An arginine on a glycine-rich loop is the landmark of this site on the target, a bacterial Rrf2 family transcriptional regulator. The site also includes helices that mix lysines and glutamates with hydrophobic side chains.

The target's sequence is: MRLSKKTEYALRALMYASRFPEGTTFQIRDLAERNGIPKKFLELILLELKNAGMLSSRRGVGGGYLLARRPDSIRSSEIVEVFEGPMAARDRQKGSGRTEKEGASPAVSRLVEEASGAAAAVFSRSTLADLVREEDDATQRRRSNMMYFI

The starting design is an 87-residue helical minibinder: QSLPEGYTYEDLAWDRFIQLLGERQEAGASAEEILEMSEEEYEEILAEAEEEIAEELAGLSPEEKRELFQKVLRDFLEAKAAHLAAQ

Co-folded model of the target and the binder:
């Protein structure tokens, strides 16, 4: 399974946002620079995340965004589905195309449905907080592993 | 001046336009609806943005303001196209 650029940037943006204290805004310029993301492209992604209720914006010169929900209440599947659409439900509806449409294979459709369900389950069981924790753990392991070759 | 270091009139106009566009989304618009607005609708939001920051833009001539918001619209349409093309 390959995520779109939009989805990857959205996950990285929300992980960045979750590191700020509750109620603290972050600047889009800083997020874009730190992640090598084109600022105006990133802003459209952040707008979609705001519409989905994961970010809030602040008015004023410079503006900014802040996380609208606690990181442990935002499931990874919710983030992915903003940009990819409902994985399991969409595929289940399409897999109800178990109707004998031209070019449809019941066996292939079932296989795809099972794969989509497995992917949805993985995303559903992890939260934004889990992703941040995993990222921090992985970063710490890389630093430690660099030392063992000395 | 009142603008942060490195913050241009273009940044100000862009940020206000995006803020207002996002507020229309809160009124029940889906994320897809932003991308399906007509250019006329975007121009209406740009006009609102200009009014809201009129005091900050007081140092610009009318021609400079027109060029500013034409650039913001152009940049937005390019960003939208890149957004739609992203995989």
């Amino acid at each position: 399974m390959r995520l779109s650029k939009k989805t990857e940037y959205a996950l990285r943006a929300l992980m960045y946002a979750s590191r700020f204290p509750e109620g603290t805004t972050f600047q889009i310029r800083d997020l874009a620079e730190r992640n090598g993301i084109p600022k105006k492209f990133l802003e459209l992604i952040l707008l979609e995340l705001k519409n989905a209720g994961m970010l809030s914006s602040r008015r004023g010169v410079g503006g900014g965004y802040l996380l609208a929900r606690r990181p442990d209440s935002i499931r990874s599947s919710e983030i992915v589905e903003v940009f990819e659409g409902p994985m399991a439900a969409r595929d289940r509806q399409k897999g109800s195309g178990r109707t004998e449409k031209e070019g449809a294979s019941p066996a292939v459709s079932r296989l795809v449905e099972e794969a989509s369900g497995a992917a949805a389950a993985v995303f559903s069981r992890s939260t934004l907080a889990d992703l941040v924790r995993e990222e921090d753990d992985a970063t710490q392991r890389r630093r430690s592993n660099m030392m063992y070759f000395i | 001046q009142s603008l942060p270091e490195g913050y241009t009139y273009e940044d100000l106009a862009w940020d206000r336009f995006i803020q207002l566009l996002g507020e229309r989304q809160e009124a029940g618009a889906s994320a897809e609806e932003i991308l399906e607005m007509s250019e006329e609708e975007y121009e209406e939001i740009l006009a609102e943005a200009e009014e809201e920051i009129a005091e900050e833009l007081a140092g610009l001539s009318p021609e400079e303001k027109r060029e500013l918001f034409q650039k913001v619209l152009r940049d937005f349409l390019e960003a939208k196209a890149a957004h739609l093309a992203a995989q």

All structures and binding outcomes here come from prediction, and none is measured. Each variant carries one binder mutation and is compared with the reference, meaning the best design so far.

## Tryptophan at position 26

What does p.Glu26Trp do in the binder's first helix? Predicted affinity decreases sharply. Binder Glu26 forms a salt bridge with target Lys50, whereas the variant cannot be placed reliably on the target. Losing the charge, adding a bulky ring, or both may be responsible.

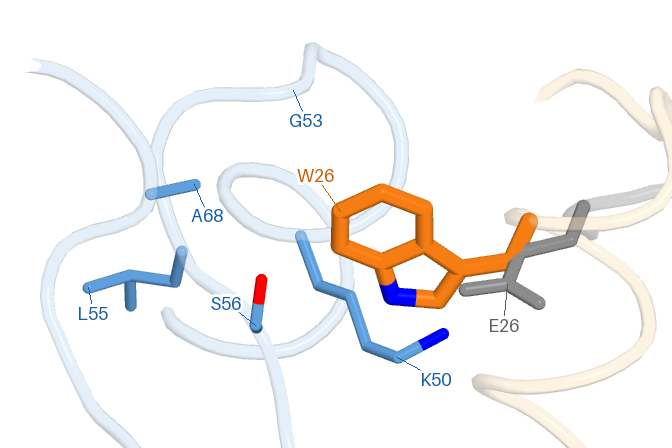
The p.Glu26Trp variant is overlaid on the reference pose, with the old side chain gray, the new one orange, and target residues including Lys50 blue. The close-ups each come from a single predicted structure, whose polar contacts are dashed; only those that persist from model to model count as bonds in the text.

## Histidine at position 52

Can the third helix accept p.Glu52His? The mutation is predicted to be very damaging. Binder Glu52 pairs with target Arg59, the loop arginine, and with histidine no dependable binding arrangement emerges. A mostly neutral ring is probably a poor substitute for that negative charge.

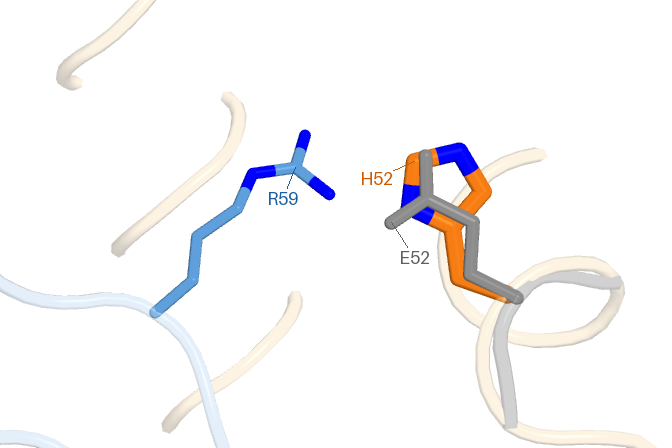
The p.Glu52His variant is overlaid on the reference pose beside target Arg59.

## Proline at position 21

How does p.Leu21Pro fare in the first helix? The modelled interaction gets much weaker. Binder Leu21 only grazes target Leu47, yet the variant's placement becomes uncertain. Proline lacks the backbone hydrogen that helical bonding requires, so a distorted helix is the likely cause.

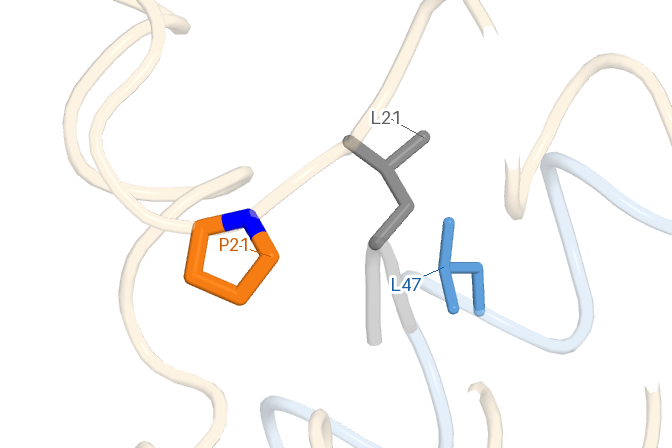
Target Leu47 is shown with p.Leu21Pro superimposed on the reference pose.

## Aspartate at position 26

What if p.Glu26Asp shortens this first-helix acid? Predicted affinity increases, and the variant becomes the reference. Aspartate keeps the salt bridge to target Lys50, while binder Ile18 gains contact with target Glu43, and binder Gln25 with target Lys50. Unlike tryptophan, it preserves the charge, and its shorter reach may let the helix settle closer.

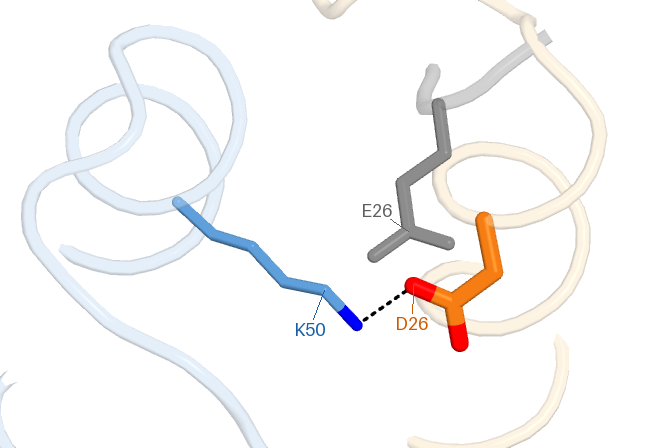
The p.Glu26Asp mutation is shown with target Lys50.

## Glutamate at position 79

Does p.Ala79Glu suit the fourth helix? It is predicted to be highly damaging. Both side chains rest against target Lys40, but glutamate forms no salt bridge with it. The binder shifts: its Glu52 loses the bridge to target Arg59, and its Asp75 no longer packs against target Lys40. The larger side chain seems not to fit.

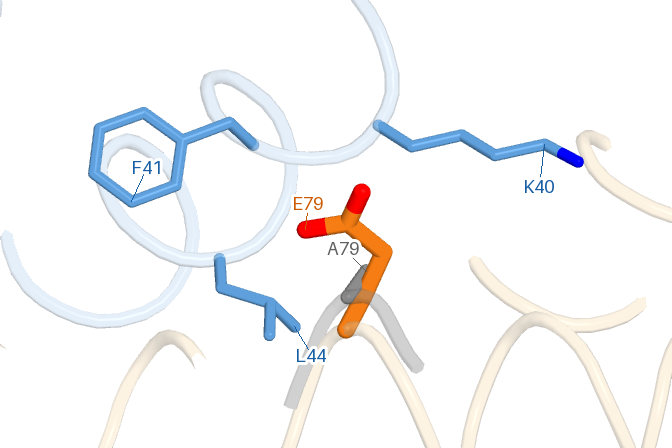
The p.Ala79Glu mutation appears with target Lys40, Phe41 and Leu44.

## Isoleucine at position 16

What follows from p.Arg16Ile in the first helix? It is predicted to be tolerated, with affinity about unchanged. Binder Arg16 lies near the similarly positive target Arg59, while isoleucine makes no consistent contact. The apparent repulsion presumably costs little, and the reference keeps its arginine.

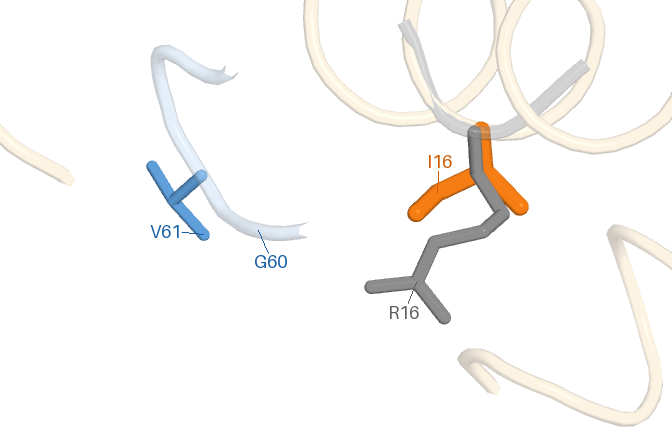
The p.Arg16Ile mutation is drawn with target Gly60 and Val61.

## Glutamine at position 23

Can an amide replace a first-helix acid, as in p.Glu23Gln? Predicted affinity decreases steeply. Binder Glu23 lies against target Arg59 and forms a salt bridge with it, but the variant has no well-defined bound position. Since the two side chains are similar in size, the missing charge is the likeliest explanation.

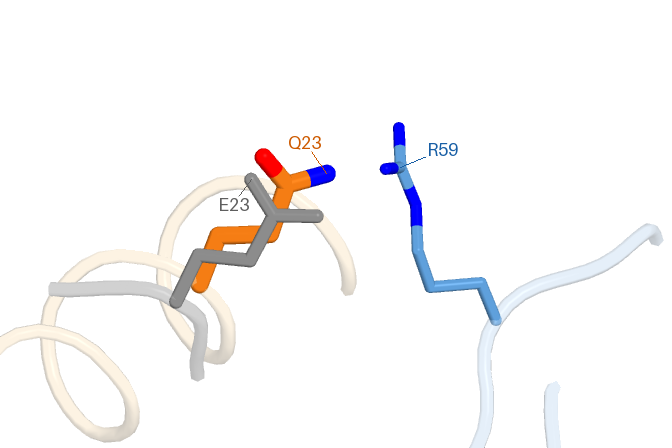
Target Arg59 is shown with the p.Glu23Gln mutation.

## Glutamate at position 15

What happens when p.Asp15Glu lengthens an acid in the first helix? The modelled interaction gets weaker. Binder Asp15 bridges to target Lys39, close to the negative target Glu43. Glutamate instead hydrogen-bonds to the backbone of target Gly62. Binder Asp11 takes over the salt bridge and binder Leu21 meets target Leu47, apparently without making up the difference.

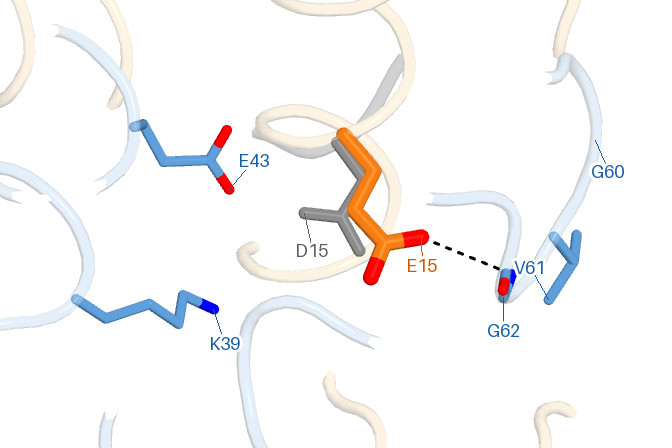
The p.Asp15Glu mutation appears among target residues including Lys39, Glu43 and Gly62.

## Arginine at position 76

How does the fourth helix respond to p.Phe76Arg? The mutation is predicted to be severely damaging. Binder Phe76 makes hydrophobic contact with target Leu44, and with arginine the complex cannot be modelled with confidence. A charged group is probably costly to bury against leucine.

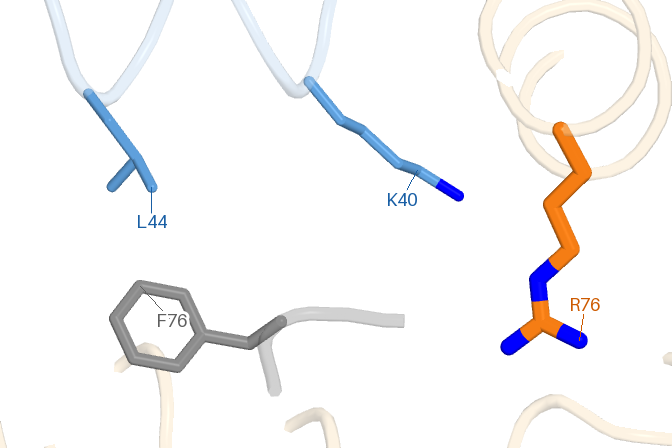
The p.Phe76Arg variant is laid over the reference pose with target Lys40 and Leu44.

## Leucine at position 15

What about a hydrophobic first-helix mutation, p.Asp15Leu? Predicted affinity decreases greatly. Leucine cannot reproduce aspartate's salt bridge to target Lys39, and no reliable placement is found. Glutamate does less harm here, which suggests that negative charge matters most and side-chain length refines the fit.

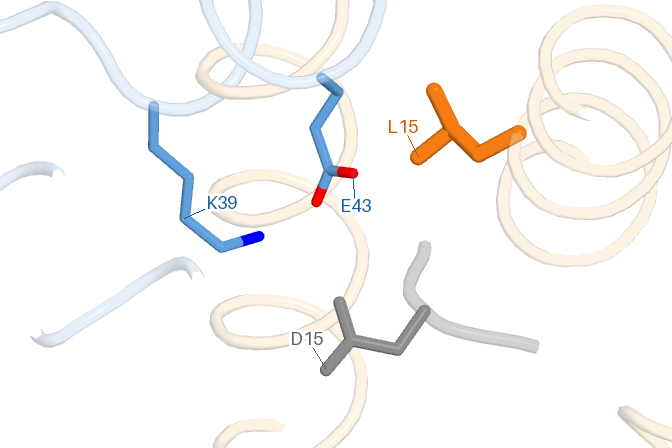
Target Lys39 and Glu43 are shown with p.Asp15Leu overlaid on the reference pose.

## Tyrosine at position 19

What does the first helix make of p.Gln19Tyr? The modelled interaction gets far weaker. Binder Gln19 leans on target Arg59 and hydrogen-bonds to the backbone of target Gly60. Tyrosine still touches the arginine and hydrogen-bonds to it instead, while binder Glu52 loses its salt bridge there. The new bond may come at the expense of more useful ones.

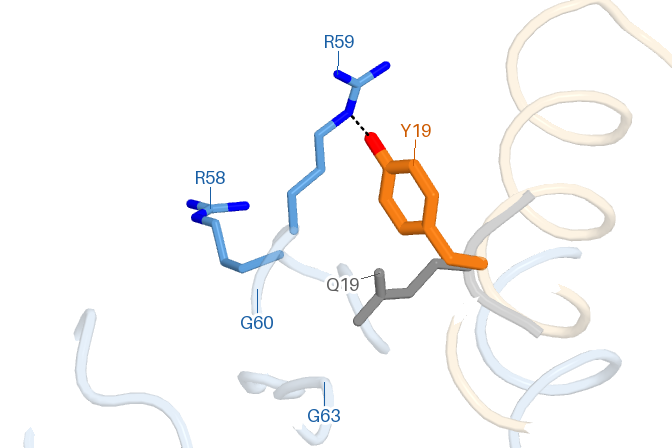
The p.Gln19Tyr mutation is drawn with target Arg58, Arg59, Gly60 and Gly63.

## Lysine at position 18

Is p.Ile18Lys a good exchange in the first helix? It is predicted to be strongly damaging. Binder Ile18 sits against target Glu43, so lysine might seem a natural partner, yet the variant's position is unresolved. Lost nonpolar packing or repulsion from nearby target Lys39 could account for this.

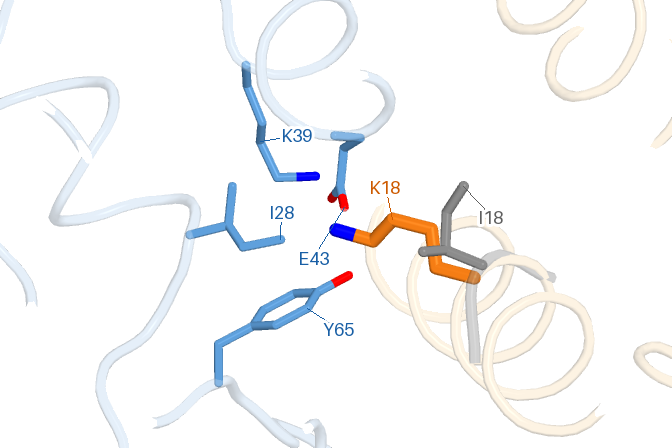
The p.Ile18Lys variant is superimposed on the reference pose with target Ile28, Lys39, Glu43 and Tyr65.

## Glutamate at position 6

Does p.Gly6Glu matter in the binder's opening loop? Predicted affinity decreases by a wide margin. Binder Gly6 only brushes target Arg29, and the variant yields no trustworthy complex. The contacts do not explain this, though the loop may need glycine's backbone freedom.

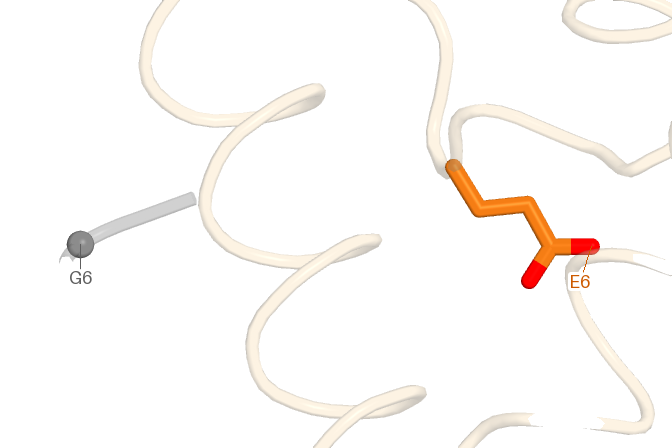
The p.Gly6Glu variant is overlaid on the reference pose, with no target residue near enough to draw.

## Histidine at position 22

Is there room for p.Gly22His in the first helix? The mutation is predicted to be advantageous, and it joins p.Glu26Asp in the reference. Binder Gly22 offers only a backbone hydrogen bond to target Lys50. Histidine keeps it, nestles against target Leu47, Lys50, Ser57 and Tyr65, and hydrogen-bonds to that tyrosine. The polar ring appears to fill unused space. Elsewhere, binder Leu21 gains contact with target Leu47, while binder Ala86 loses contact with target Phe41.

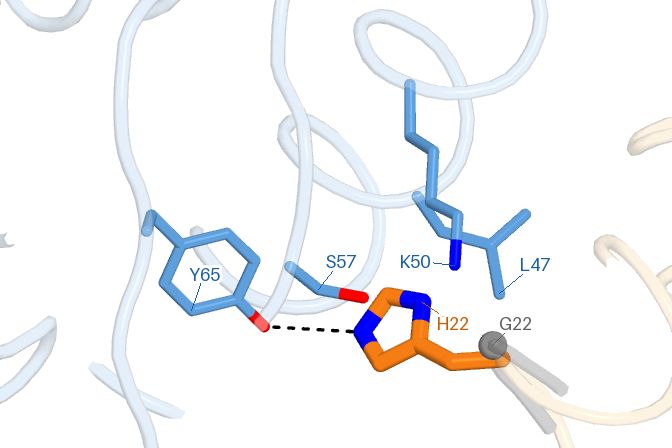
The p.Gly22His mutation is shown with target Leu47, Lys50, Ser57 and Tyr65.

## Tryptophan at position 79

What does a large ring bring to the fourth helix in p.Ala79Trp? The modelled interaction gets dramatically weaker. Binder Ala79 fits against target Lys40, while the tryptophan variant has no convincing bound arrangement. Together with the glutamate result, this points to a shortage of space.

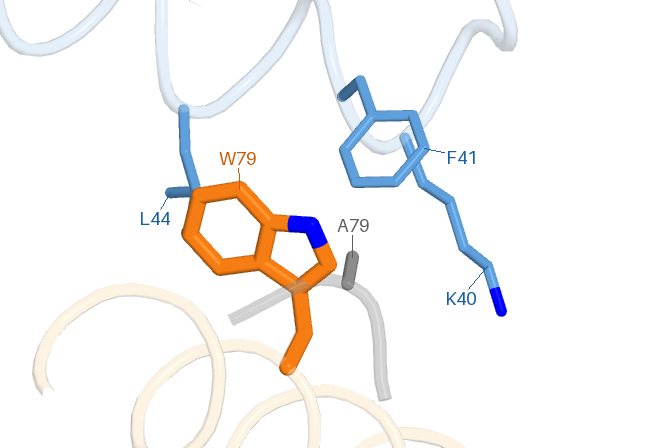
The p.Ala79Trp variant is laid over the reference pose with target Lys40, Phe41 and Leu44.

## Tyrosine at position 83

What comes of swapping fourth-helix rings with p.His83Tyr? Predicted affinity increases, and the mutation is carried forward. Both residues touch target Lys6, Leu44 and Ile45, hydrogen-bond to target Glu48, and bond through their backbone to target Lys6. Tyrosine trades packing against the glutamate for packing against target Phe41, which binder Ala86 also regains. Better coverage of this hydrophobic patch seems to outweigh the losses: binder Leu21's contact with target Leu47, and binder His22's backbone bond to target Lys50.

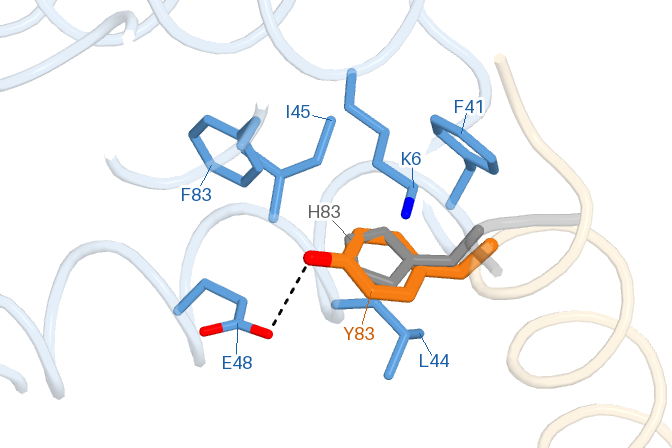
The p.His83Tyr mutation appears with target Lys6, Phe41, Leu44, Ile45, Glu48 and Phe83.

## What the target asks of a binder

The best design overall combines p.Glu26Asp, p.Gly22His and p.His83Tyr. Its interface is modelled with confidence, and its predicted interaction is far stronger than the starting design's.

Its sequence is: QSLPEGYTYEDLAWDRFIQLLHERQDAGASAEEILEMSEEEYEEILAEAEEEIAEELAGLSPEEKRELFQKVLRDFLEAKAAYLAAQ

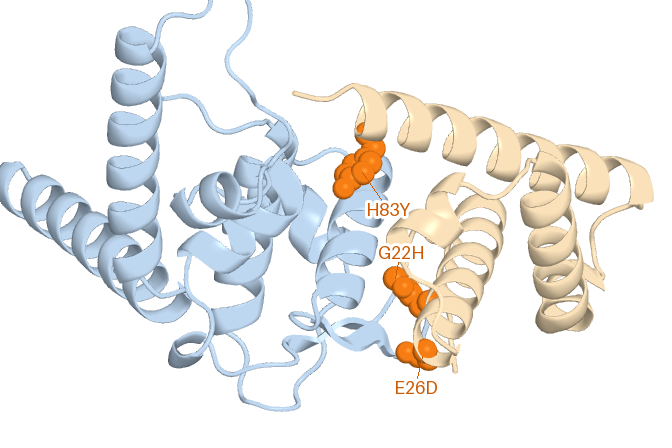
The whole final complex shows the target in pale blue, the binder in pale orange, and the side chains that differ from the start as orange spheres.

The predictions favor binder acids facing the target's positive charges: Asp15 for target Lys39, Asp26 for target Lys50, and Glu23 and Glu52 for target Arg59. At binder positions 15 and 26, aspartate is preferred to glutamate. They also favor rings that both pack and hydrogen-bond, with binder His22 beside target Tyr65 and binder Tyr83 on the patch around target Phe41. Binder Ile18 and Phe76 supply nonpolar packing, and binder Gln19 suits the arginine's loop better than tyrosine does.

The same predictions argue against neutralizing those acids, putting positive charge at binder positions 18 or 76, enlarging binder Ala79 or Gly6, and placing proline within the first helix.